# Side-chain swaps in a minibinder against a glyoxalase-family protein

The target, a glyoxalase/bleomycin resistance/dioxygenase family protein from Gammaproteobacteria: MNKTHISLDVRNLDAALAFYRNFLQAEPAKVRPGYANFELDNPPLKLALNQANEGSVSHLGVQVADREAVFQSIERLQAAGLETLVETDTDCCHAVQDKVWIADPDGHRWEVFVVKGDAHNPEAEPCDCSCSA

The starting binder, 89 residues long: GRSLTRRHRGYRITVEAEDAEVEVDGNTLIVRALLRIRIRDPDGDEEVFPRNIEIVSPYDPDREDPEEVAERKMEEALEAIMDQVEQRL

Modelled complex:
């Protein structure tokens, strides 16, 4: 498994950024209005900060390496009798599972997800344009 | 279809479920739908994103009506998807 994902709602993004820069000894990987994140390799962490009216944990996750890992997680979770919400990305005419959500008994949401790779995919096959049906 | 609309930071977000299907397999309920996620930015420009979802839930066929459970699960899914969309704006 690749990275733990933690998504937090924070009341003051600038204050949170100052805290996490110090705590993580790192600069944010992305900063935009109302949002920032950190990506670390050690520990493997993707931390998202969302500006909101209240401070809380928004959701949690596990970023995995590829879609096969997402598929294997879905199968395991469903075989264990857990309720799953699967989201499928459409790559032209094909459905590709890219994340699954589960909730623990207290309602904490976890996503197991793959980050879309770079935009370059030299093996991508041309979509049959008639598949819009 | 079922839909949910919220306003967030000047955006208007609509999540609408289309082509909802309910399947029962023993003690398992499966709900599938195509979601259309409509995001109108503060300048009035709009983008629409399709997302297929599949909810797989254990349920008790002796005690529960599958249509009632599916309706509730769809409502919960739309709320969850809406929450995620809001976070990314």
């Amino acid at each position: 498994m690749n990275k733990t994902h933690i998504s937090l709602d924070v009341r003051n993004l600038d204050a949170a950024l100052a805290f996490y820069r110090n705590f993580l000894q790192a600069e944010p990987a992305k900063v935009r209005p109302g949002y920032a994140n950190f990506e670390l390799d050690n520990p493997p962490l993707k931390l998202a900060l969302n500006q909101a009216n209240e401070g809380s944990v928004s959701h949690l996750g596990v970023q995995v390496a590829d879609r096969e890992a997402v598929f294997q997680s879905i199968e395991r979770l469903q075989a264990a009798g857990l309720e799953t919400l699967v989201e499928t990305d459409t790559d032209c005419c094909h459905a590709v599972q890219d994340k699954v959500w589960i909730a623990d008994p207290d309602g904490h949401r976890w996503e197991v997800f793959v980050v879309k790779g770079d935009a370059h995919n030299p093996e991508a096959e041309p979509c049959d344009c008639s598949c819009s049906a | 279809g079922r839909s949910l609309t919220r306003r967030h930071r000047g955006y208007r977000i609509t999540v609408e479920a289309e082509d909802a299907e309910v399947e029962v397999d023993g003690n398992t309920l499966i709900v599938r739908a195509l979601l259309r996620i409509r995001i109108r930015d503060p300048d009035g420009d709009e983008e629409v994103f399709p997302r297929n979802i599949e909810i797989v839930s254990p349920y008790d066929p002796d005690r529960e009506d599958p249509e009632e459970v599916a309706e509730r699960k769809m409502e919960e899914a739309l709320e969850a998807i809406m929450d995620q969309v809001e976070q990314r704006l």

The binder's fifth strand pairs with the target strand running from Thr84 to Thr88. Beside it, the binder's helix lies across the target's Leu85, Glu87 and Trp101 and reaches toward Ser58 and Arg32. Every structure and binding outcome here comes from computation, and none from experiment. Each mutant is compared with the working design, the best one so far, which begins as the starting binder.

## 1. Positions 9 and 53

The binder takes asparagine in place of Arg9, a loop residue hydrogen-bonded to the backbone of target Gln51, and phenylalanine in place of Ile53, which rests on target Leu85. What does this do to the predicted strength of the complex?

It weakens it. Asn9 loses the bond and only grazes target Pro33 and Gly34, while Phe53 still meets Leu85. The ring may fit less well than a branched aliphatic chain, but either swap could be responsible.

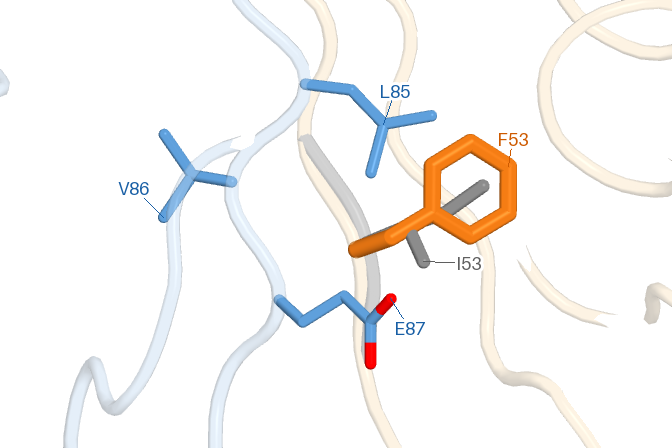
Phenylalanine in place of Ile53 near target Leu85, Val86 and Glu87, with the old side chain gray, the new one orange and target residues blue. Dashes in these pictures mark polar contacts in a single prediction; the text counts only contacts that most of the models share.

## 2. Positions 55 and 56

Aspartate goes in place of Ile55, which brushes target Thr84 and Leu85, and isoleucine in place of Val56, which touches target Gln78 and pairs backbones with Thr84. Do these swaps improve modelled binding, or are they a liability?

They are a serious liability. The mutant cannot be placed reliably on the target, so its contacts are unknown. Aspartate favors strands poorly and brings charge near a leucine, which may disrupt the pairing, though Ile56 could also contribute.

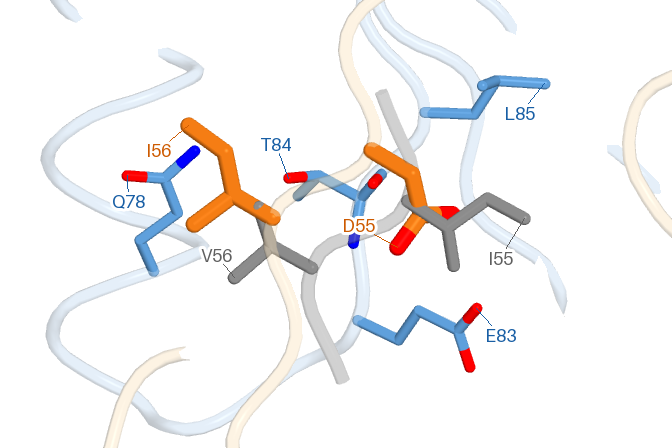
Aspartate in place of Ile55 and isoleucine in place of Val56, with target Gln78, Glu83, Thr84 and Leu85.

## 3. Positions 56 and 87

This mutant has phenylalanine in place of Val56, the neighbor of target Gln78, and alanine in place of Gln87, which hydrogen-bonds from the helix to target Ser58 and His59. Is it a predicted gain, a loss or neutral for binding?

A loss. Phe56 keeps valine's contacts, but Ala87 only skims target Asn50. Alanine has no polar side chain to offer, so the missing hydrogen bonds are a likely cause, although the bulk at 56 is not cleared.

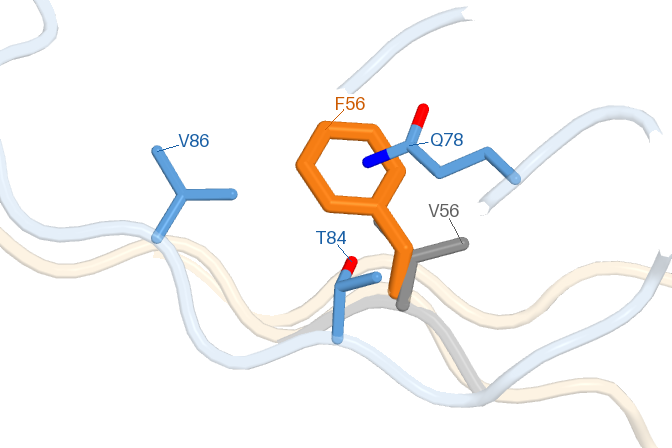
Phenylalanine in place of Val56, with target Gln78, Thr84 and Val86.

## 4. Positions 73 and 84

The helix receives tyrosine in place of Lys73, which forms a salt bridge with target Glu83, and leucine in place of Gln84, which lies against target Trp101. In what direction, if any, is binding expected to move?

Downward. Tyr73 hydrogen-bonds to Glu83, Leu84 stays against Trp101, and binder Pro58 picks up target Gly81. A neutral hydrogen bond may be a poor substitute for lysine's charge beside an acid, though the swaps are not tested separately.

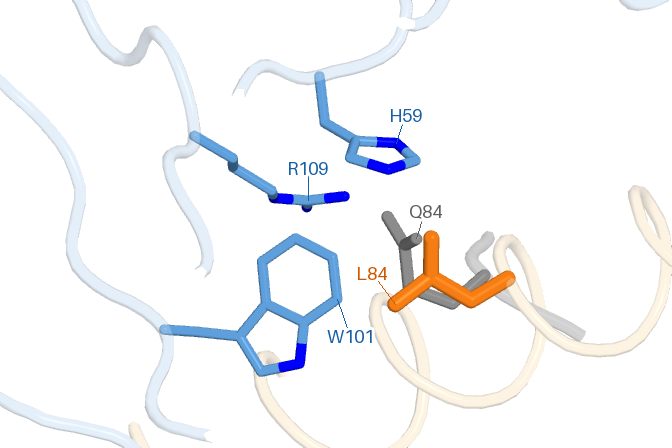
Leucine in place of Gln84, with target His59, Trp101 and Arg109.

## 5. Positions 9 and 81

Now lysine stands in place of Arg9, the partner of target Gln51, and methionine in place of Ile81, which leans on target Glu87. Is this mutant predicted to bind less well than the working design?

No, about as well. Lys9 loses the hydrogen bond, and Met81 keeps the Glu87 contact. Binder Gln84 gains a bond to target Glu87, while binder Ala77 leaves target Leu85 and binder Gln87 lets go of target His59. These shifts may offset one another, and the working design stays.

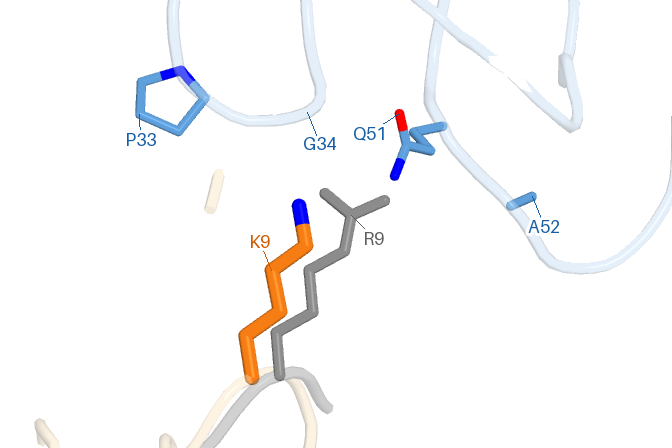
Lysine in place of Arg9, with target Pro33, Gly34, Gln51 and Ala52.

## 6. Positions 9 and 58

Lysine in place of Arg9 returns, now with glutamate in place of Pro58, which sits against target Glu83. Would the modelled binder hold better or worse?

Neither; it should be similar. Lys9 retains only a faint touch on target Gln51, and Glu58 contacts target Gly81 instead of Glu83. Two neutral results suggest that arginine's hydrogen bond is dispensable, which shifts suspicion in mutant 1 toward Phe53.

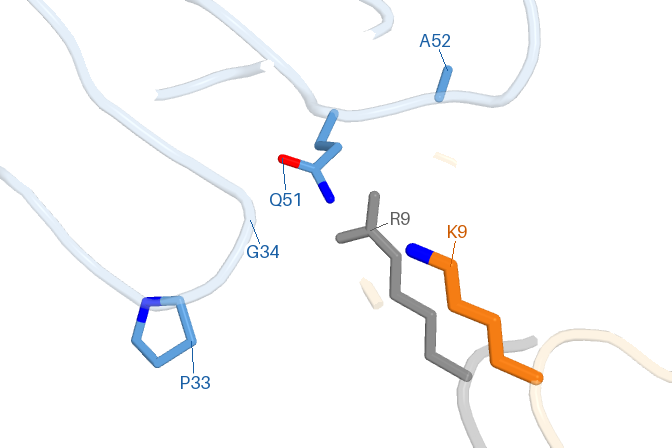
Lysine in place of Arg9, shown beside target Pro33, Gly34, Gln51 and Ala52.

## 7. Positions 55 and 56

The strand takes methionine in place of Ile55, which lightly touches target Thr84 and Leu85, and isoleucine in place of Val56, beside target Gln78. What happens to the computed strength of the complex?

It falls sharply. Met55 lies against target Glu83 and Leu85, and Ile56 preserves valine's contacts, so the contacts do not explain the drop. Like mutant 2, this one both removes Ile55 and introduces Ile56, and either could be the shared problem.

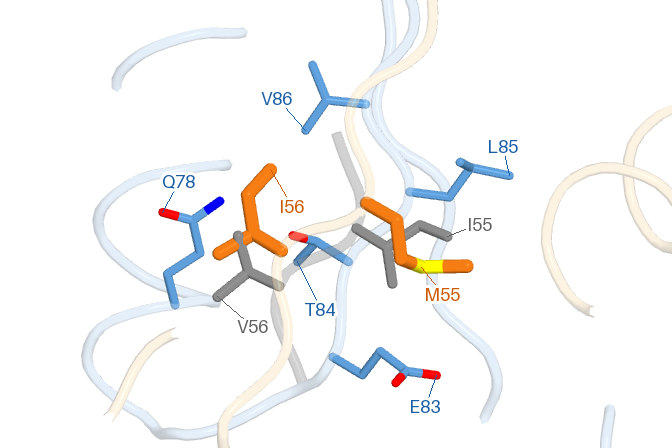
Methionine in place of Ile55 and isoleucine in place of Val56, with target Gln78 and the stretch from Glu83 to Val86.

## 8. Positions 77 and 88

Glutamate goes in place of Ala77, which rests on target Leu85, and tryptophan in place of Arg88, which makes a backbone hydrogen bond with target Arg32 and lies near the like charge of target Lys99. Is the pair predicted to help binding or to be a liability?

It is a severe liability, and no dependable binding arrangement emerges. Glutamate may be too large and too polar for the space against Leu85, though the bulky tryptophan could also interfere.

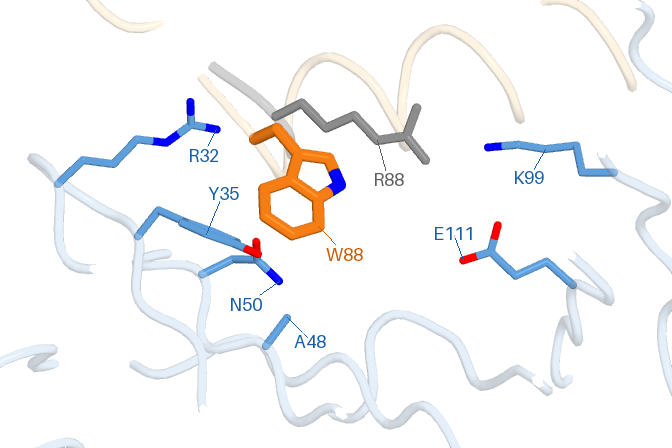
Tryptophan in place of Arg88, with the mutant laid onto the earlier design's pose near target Arg32, Tyr35, Asn50 and Lys99.

## 9. Positions 54 and 76

Here histidine is in place of Glu54, whose backbone pairs with target Val86, and arginine in place of Glu76, which sits near the like-charged target Glu83. Should the prediction read gain, loss or neutral?

Loss. His54 keeps the pairing, Arg76 finds no lasting partner, and binder Ile55 gains contact with target Glu83. Removing an apparent repulsion does not guarantee an improvement, and the contacts leave this decline unexplained.

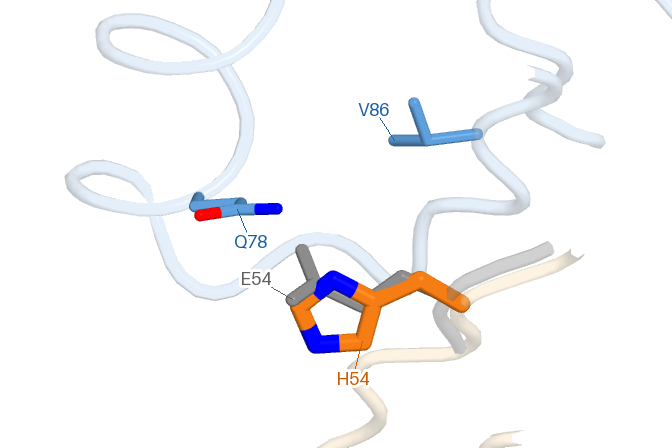
Histidine in place of Glu54, with target Gln78 and Val86.

## 10. Positions 52 and 54

The swaps are histidine in place of Asn52 and tryptophan in place of Glu54, whose backbones pair with target Thr88 and Val86, respectively. Which way, if at all, does predicted binding move?

Downward. Both pairings survive, Trp54 leans on Val86, and binder Pro58 reaches target Gly81. However, binder Arg51 loses its salt bridge to target Asp98, and binder Gln87 its bond to target His59. Both mutants with a ring at 54 fare worse, hinting that glutamate suits it better, though each carries another swap.

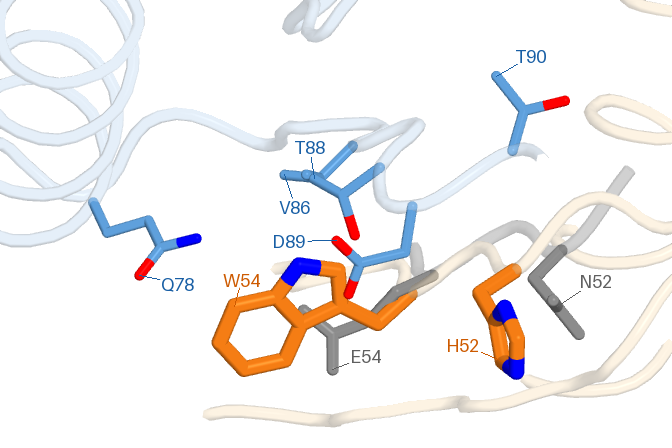
Histidine in place of Asn52 and tryptophan in place of Glu54, with target Gln78, Val86, Thr88 and Thr90.

## 11. Positions 57 and 84

Leucine comes in place of Ser57, which hydrogen-bonds to target Glu83, and methionine in place of Gln84, next to target Trp101. Is the mutant expected to bind less well than the working design?

No, much the same. Leu57 touches Glu83 without the bond, and Met84 spans target His59 and Trp101. Binder Pro50 gains target Thr90, and binder Pro58 trades target Glu83 for Gly81. The extra nonpolar contact brings no evident net benefit.

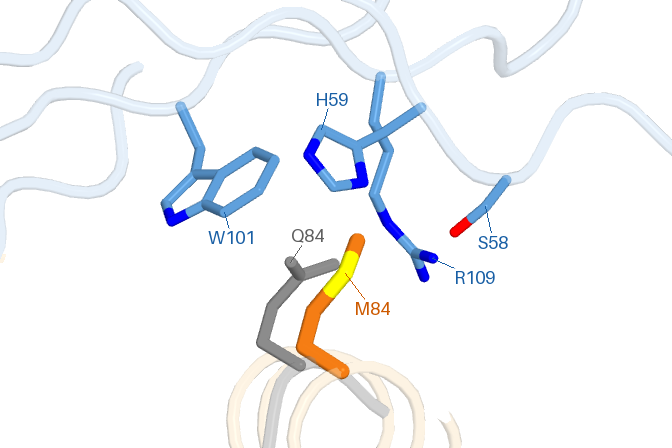
Methionine in place of Gln84, with target Ser58, His59, Trp101 and Arg109.

## 12. Positions 52 and 57

The strand gets arginine in place of Asn52, backbone-paired with target Thr88, and alanine in place of Ser57, the hydrogen-bond partner of target Glu83. Would predicted binding be better or worse?

Better, and this mutant becomes the working design. Arg52 keeps the pairing, and Ala57 touches Glu83 without hydrogen-bonding. No new contact accounts for the gain. Arginine may suit the strand or this acidic stretch of the target, but the credit belongs to the pair.

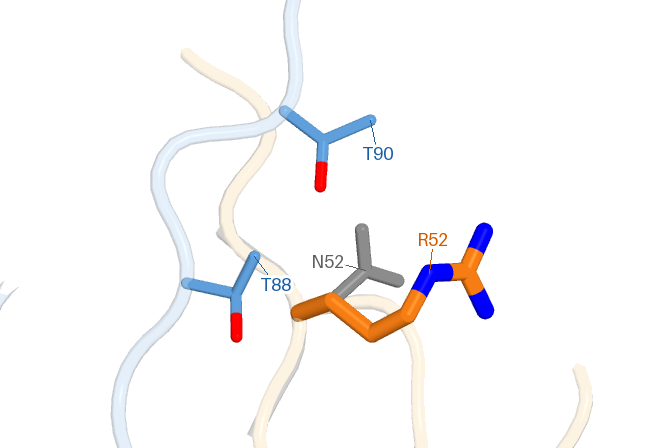
Arginine in place of Asn52, with target Thr88 and Thr90.

## 13. Positions 50 and 51

Histidine goes in place of Pro50, which grazes target Asp89 and Thr90. Isoleucine goes in place of Arg51, which forms salt bridges with target Glu87 and Asp98 and lies against Asp89. What do they do to the modelled strength of the complex?

They strengthen it, and both are carried forward. His50 makes backbone hydrogen bonds with target Thr90 and Asp91, Ile51 settles against target Glu87 and Val96, and binder Gln84 bonds to Glu87. Replacing proline frees a backbone NH, and isoleucine favors strands, so a better-ordered strand may outweigh the lost salt bridges.

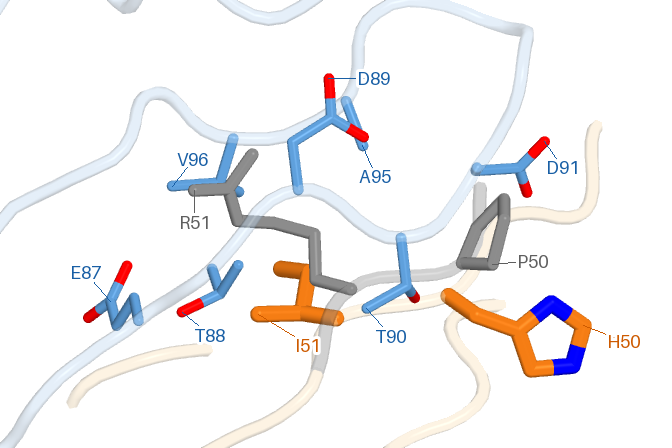
Histidine in place of Pro50 and isoleucine in place of Arg51, with target Glu87, Thr90, Asp91 and Val96.

## 14. Positions 49 and 88

The binder takes alanine in place of Phe49, which rests on target Asp91, and alanine in place of Arg88, now only lightly touching target Arg32. Does this improve computed binding, or is it a liability?

Neither; it is neutral, and the swaps are left behind. Ala49 just brushes target Cys131, Ala88 makes a backbone hydrogen bond with Arg32, and binder Ala77 loses target Leu85. Neither large side chain appears essential.

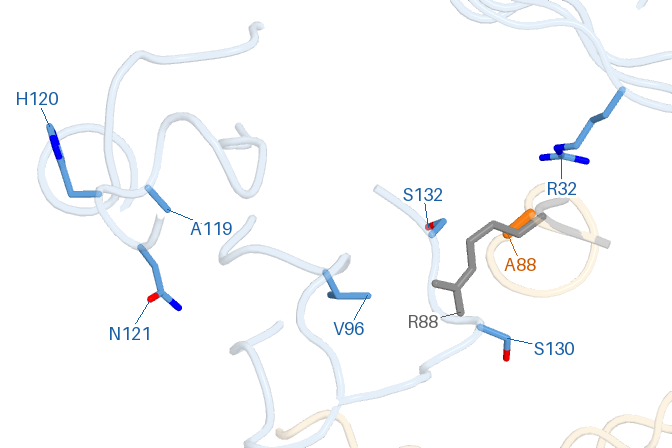
Alanine in place of Arg88, with target residues including Arg32, Val96, Ala119 and His120.

## 15. Positions 80 and 84

The helix gets isoleucine in place of Ala80, which scarcely reaches target Leu85, and glutamate in place of Gln84, which bonds to target Glu87 and lies against Trp101. Gain, loss or neutral for predicted binding?

Gain, and this becomes the working design. Ile80 reaches target Leu85, Trp101 and Arg109, apparently filling nonpolar space that alanine leaves empty. Glu84 forms a salt bridge with target Lys99, although it also sits near the like-charged Glu87. Either change, or both, could supply the benefit.

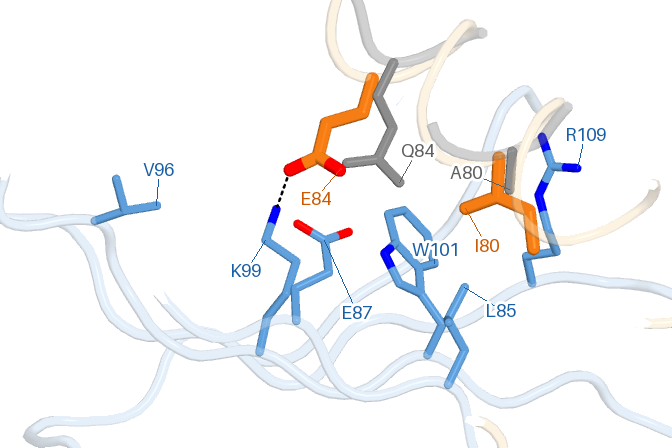
Isoleucine in place of Ala80 and glutamate in place of Gln84, with target Leu85, Glu87, Lys99, Trp101 and Arg109.

## 16. Positions 53 and 71

Valine stands in place of Ile53, which rests on target Leu85, and arginine in place of Glu71, a helix residue with no regular target partner. In what direction would modelled binding move, if any?

It stays put, as does the working design. Val53 still meets Leu85, and Arg71 remains out of contact. Valine shares isoleucine's branching near the backbone, which may be why it is tolerated whereas the Phe53 mutant loses ground.

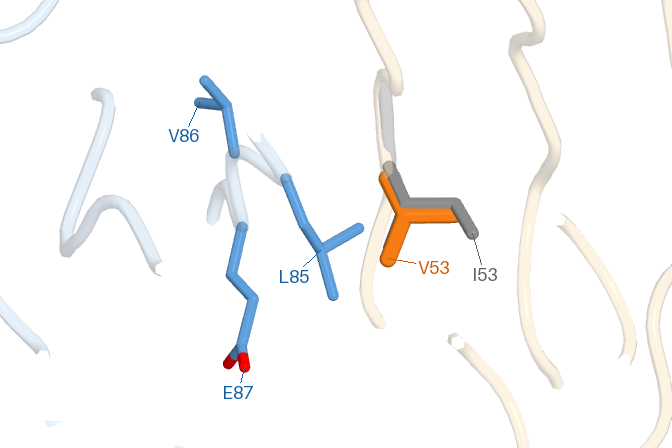
Valine in place of Ile53, with target Leu85, Val86 and Glu87.

## 17. Positions 88 and 89

The binder's tail takes asparagine in place of Arg88, near the like charge of target Lys99, and glutamine in place of Leu89, which makes a backbone hydrogen bond with target Arg32. Is the mutant predicted to bind less well than the working design?

No, about equally, and it is not adopted. Asn88 grazes Arg32, Gln89 keeps the bond, and binder His50 pairs backbones with target Thr90. A bond through the backbone can survive a new side chain, and the repulsion from Lys99 seems minor.

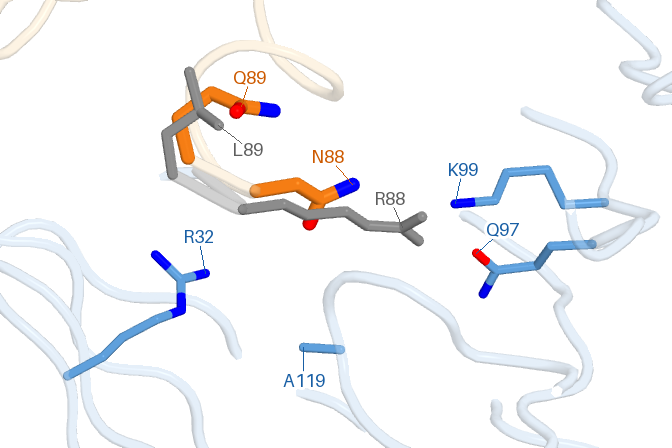
Asparagine in place of Arg88 and glutamine in place of Leu89, with target Arg32, Gln97 and Lys99.

## 18. Positions 77 and 87

Isoleucine goes in place of Ala77, against target Leu85, and threonine in place of Gln87, which now touches target Asn50 and hydrogen-bonds with Ser58 and, through the backbone, Arg32. Is binding expected to be better or worse?

Much worse. Ile77 still meets Leu85, but Thr87 only skims target Arg32, Tyr35 and Asn50. New contacts from binder Phe49 and His50 to target Asp91, and from binder Ile55 to target Glu83, do not compensate. Crowding at 77 would fit mutant 8, and lost reach at 87 would fit mutant 3, so both may contribute.

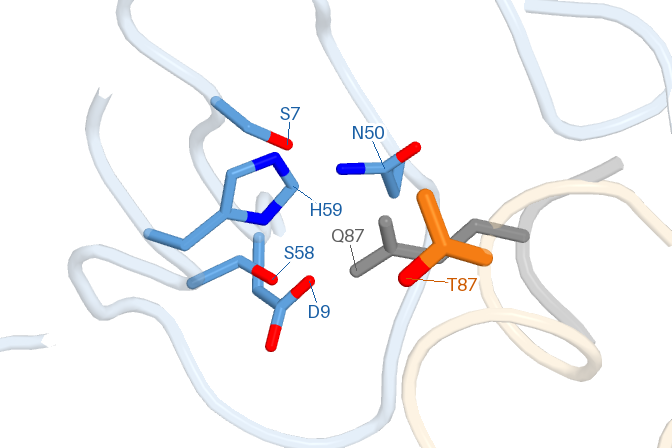
Threonine in place of Gln87, with target Ser7, Asp9, Asn50, Ser58 and His59.

## The resulting design

The best design overall is mutant 15, which carries His50, Ile51, Arg52, Ala57, Ile80 and Glu84. It is predicted to bind far better than the starting binder, with a confidently modelled interface.

Its sequence: GRSLTRRHRGYRITVEAEDAEVEVDGNTLIVRALLRIRIRDPDGDEEVFHIRIEIVAPYDPDREDPEEVAERKMEEALEIIMDEVEQRL

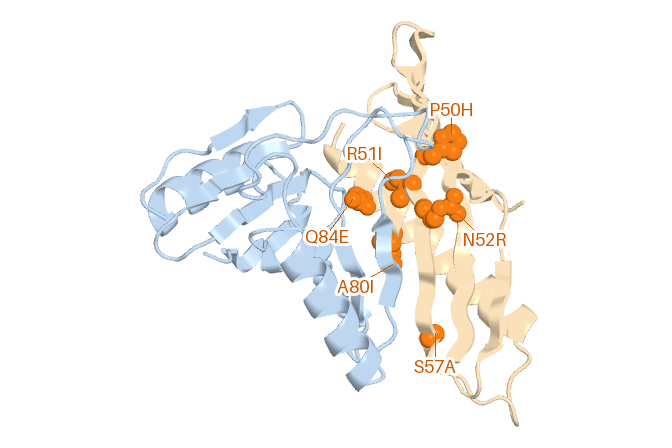
The whole final complex, with the target pale blue, the binder pale orange and side chains that differ from the start as orange spheres.

## What this target wants

The predictions favor a binder strand whose positions 52, 54 and 56 pair with the backbone of target Thr88, Val86 and Thr84, extended by His50 toward target Thr90. Along that strand they favor isoleucine at 51, arginine at 52, glutamate at 54, alanine at 57, isoleucine or valine at 53, and the original Ile55 and Val56.

On the binder's helix, they favor a small residue at 77 and a larger aliphatic one at 80, covering target Leu85 and Trp101. Charges are matched around that patch: binder Lys73 with target Glu83, binder Asp83 with target Arg109, and binder Glu84 with target Lys99. Position 87 appears to need glutamine's polar reach to target Ser58, while binder positions 9, 49, 88 and 89 accept some change.

Since every swap comes paired with another, these preferences remain inferences. The predictions argue against rings at 53, 54 and 56, against losing the charge at 73 or shortening 87, and most strongly against the mutants that enlarge 77 or alter 55 and 56 together.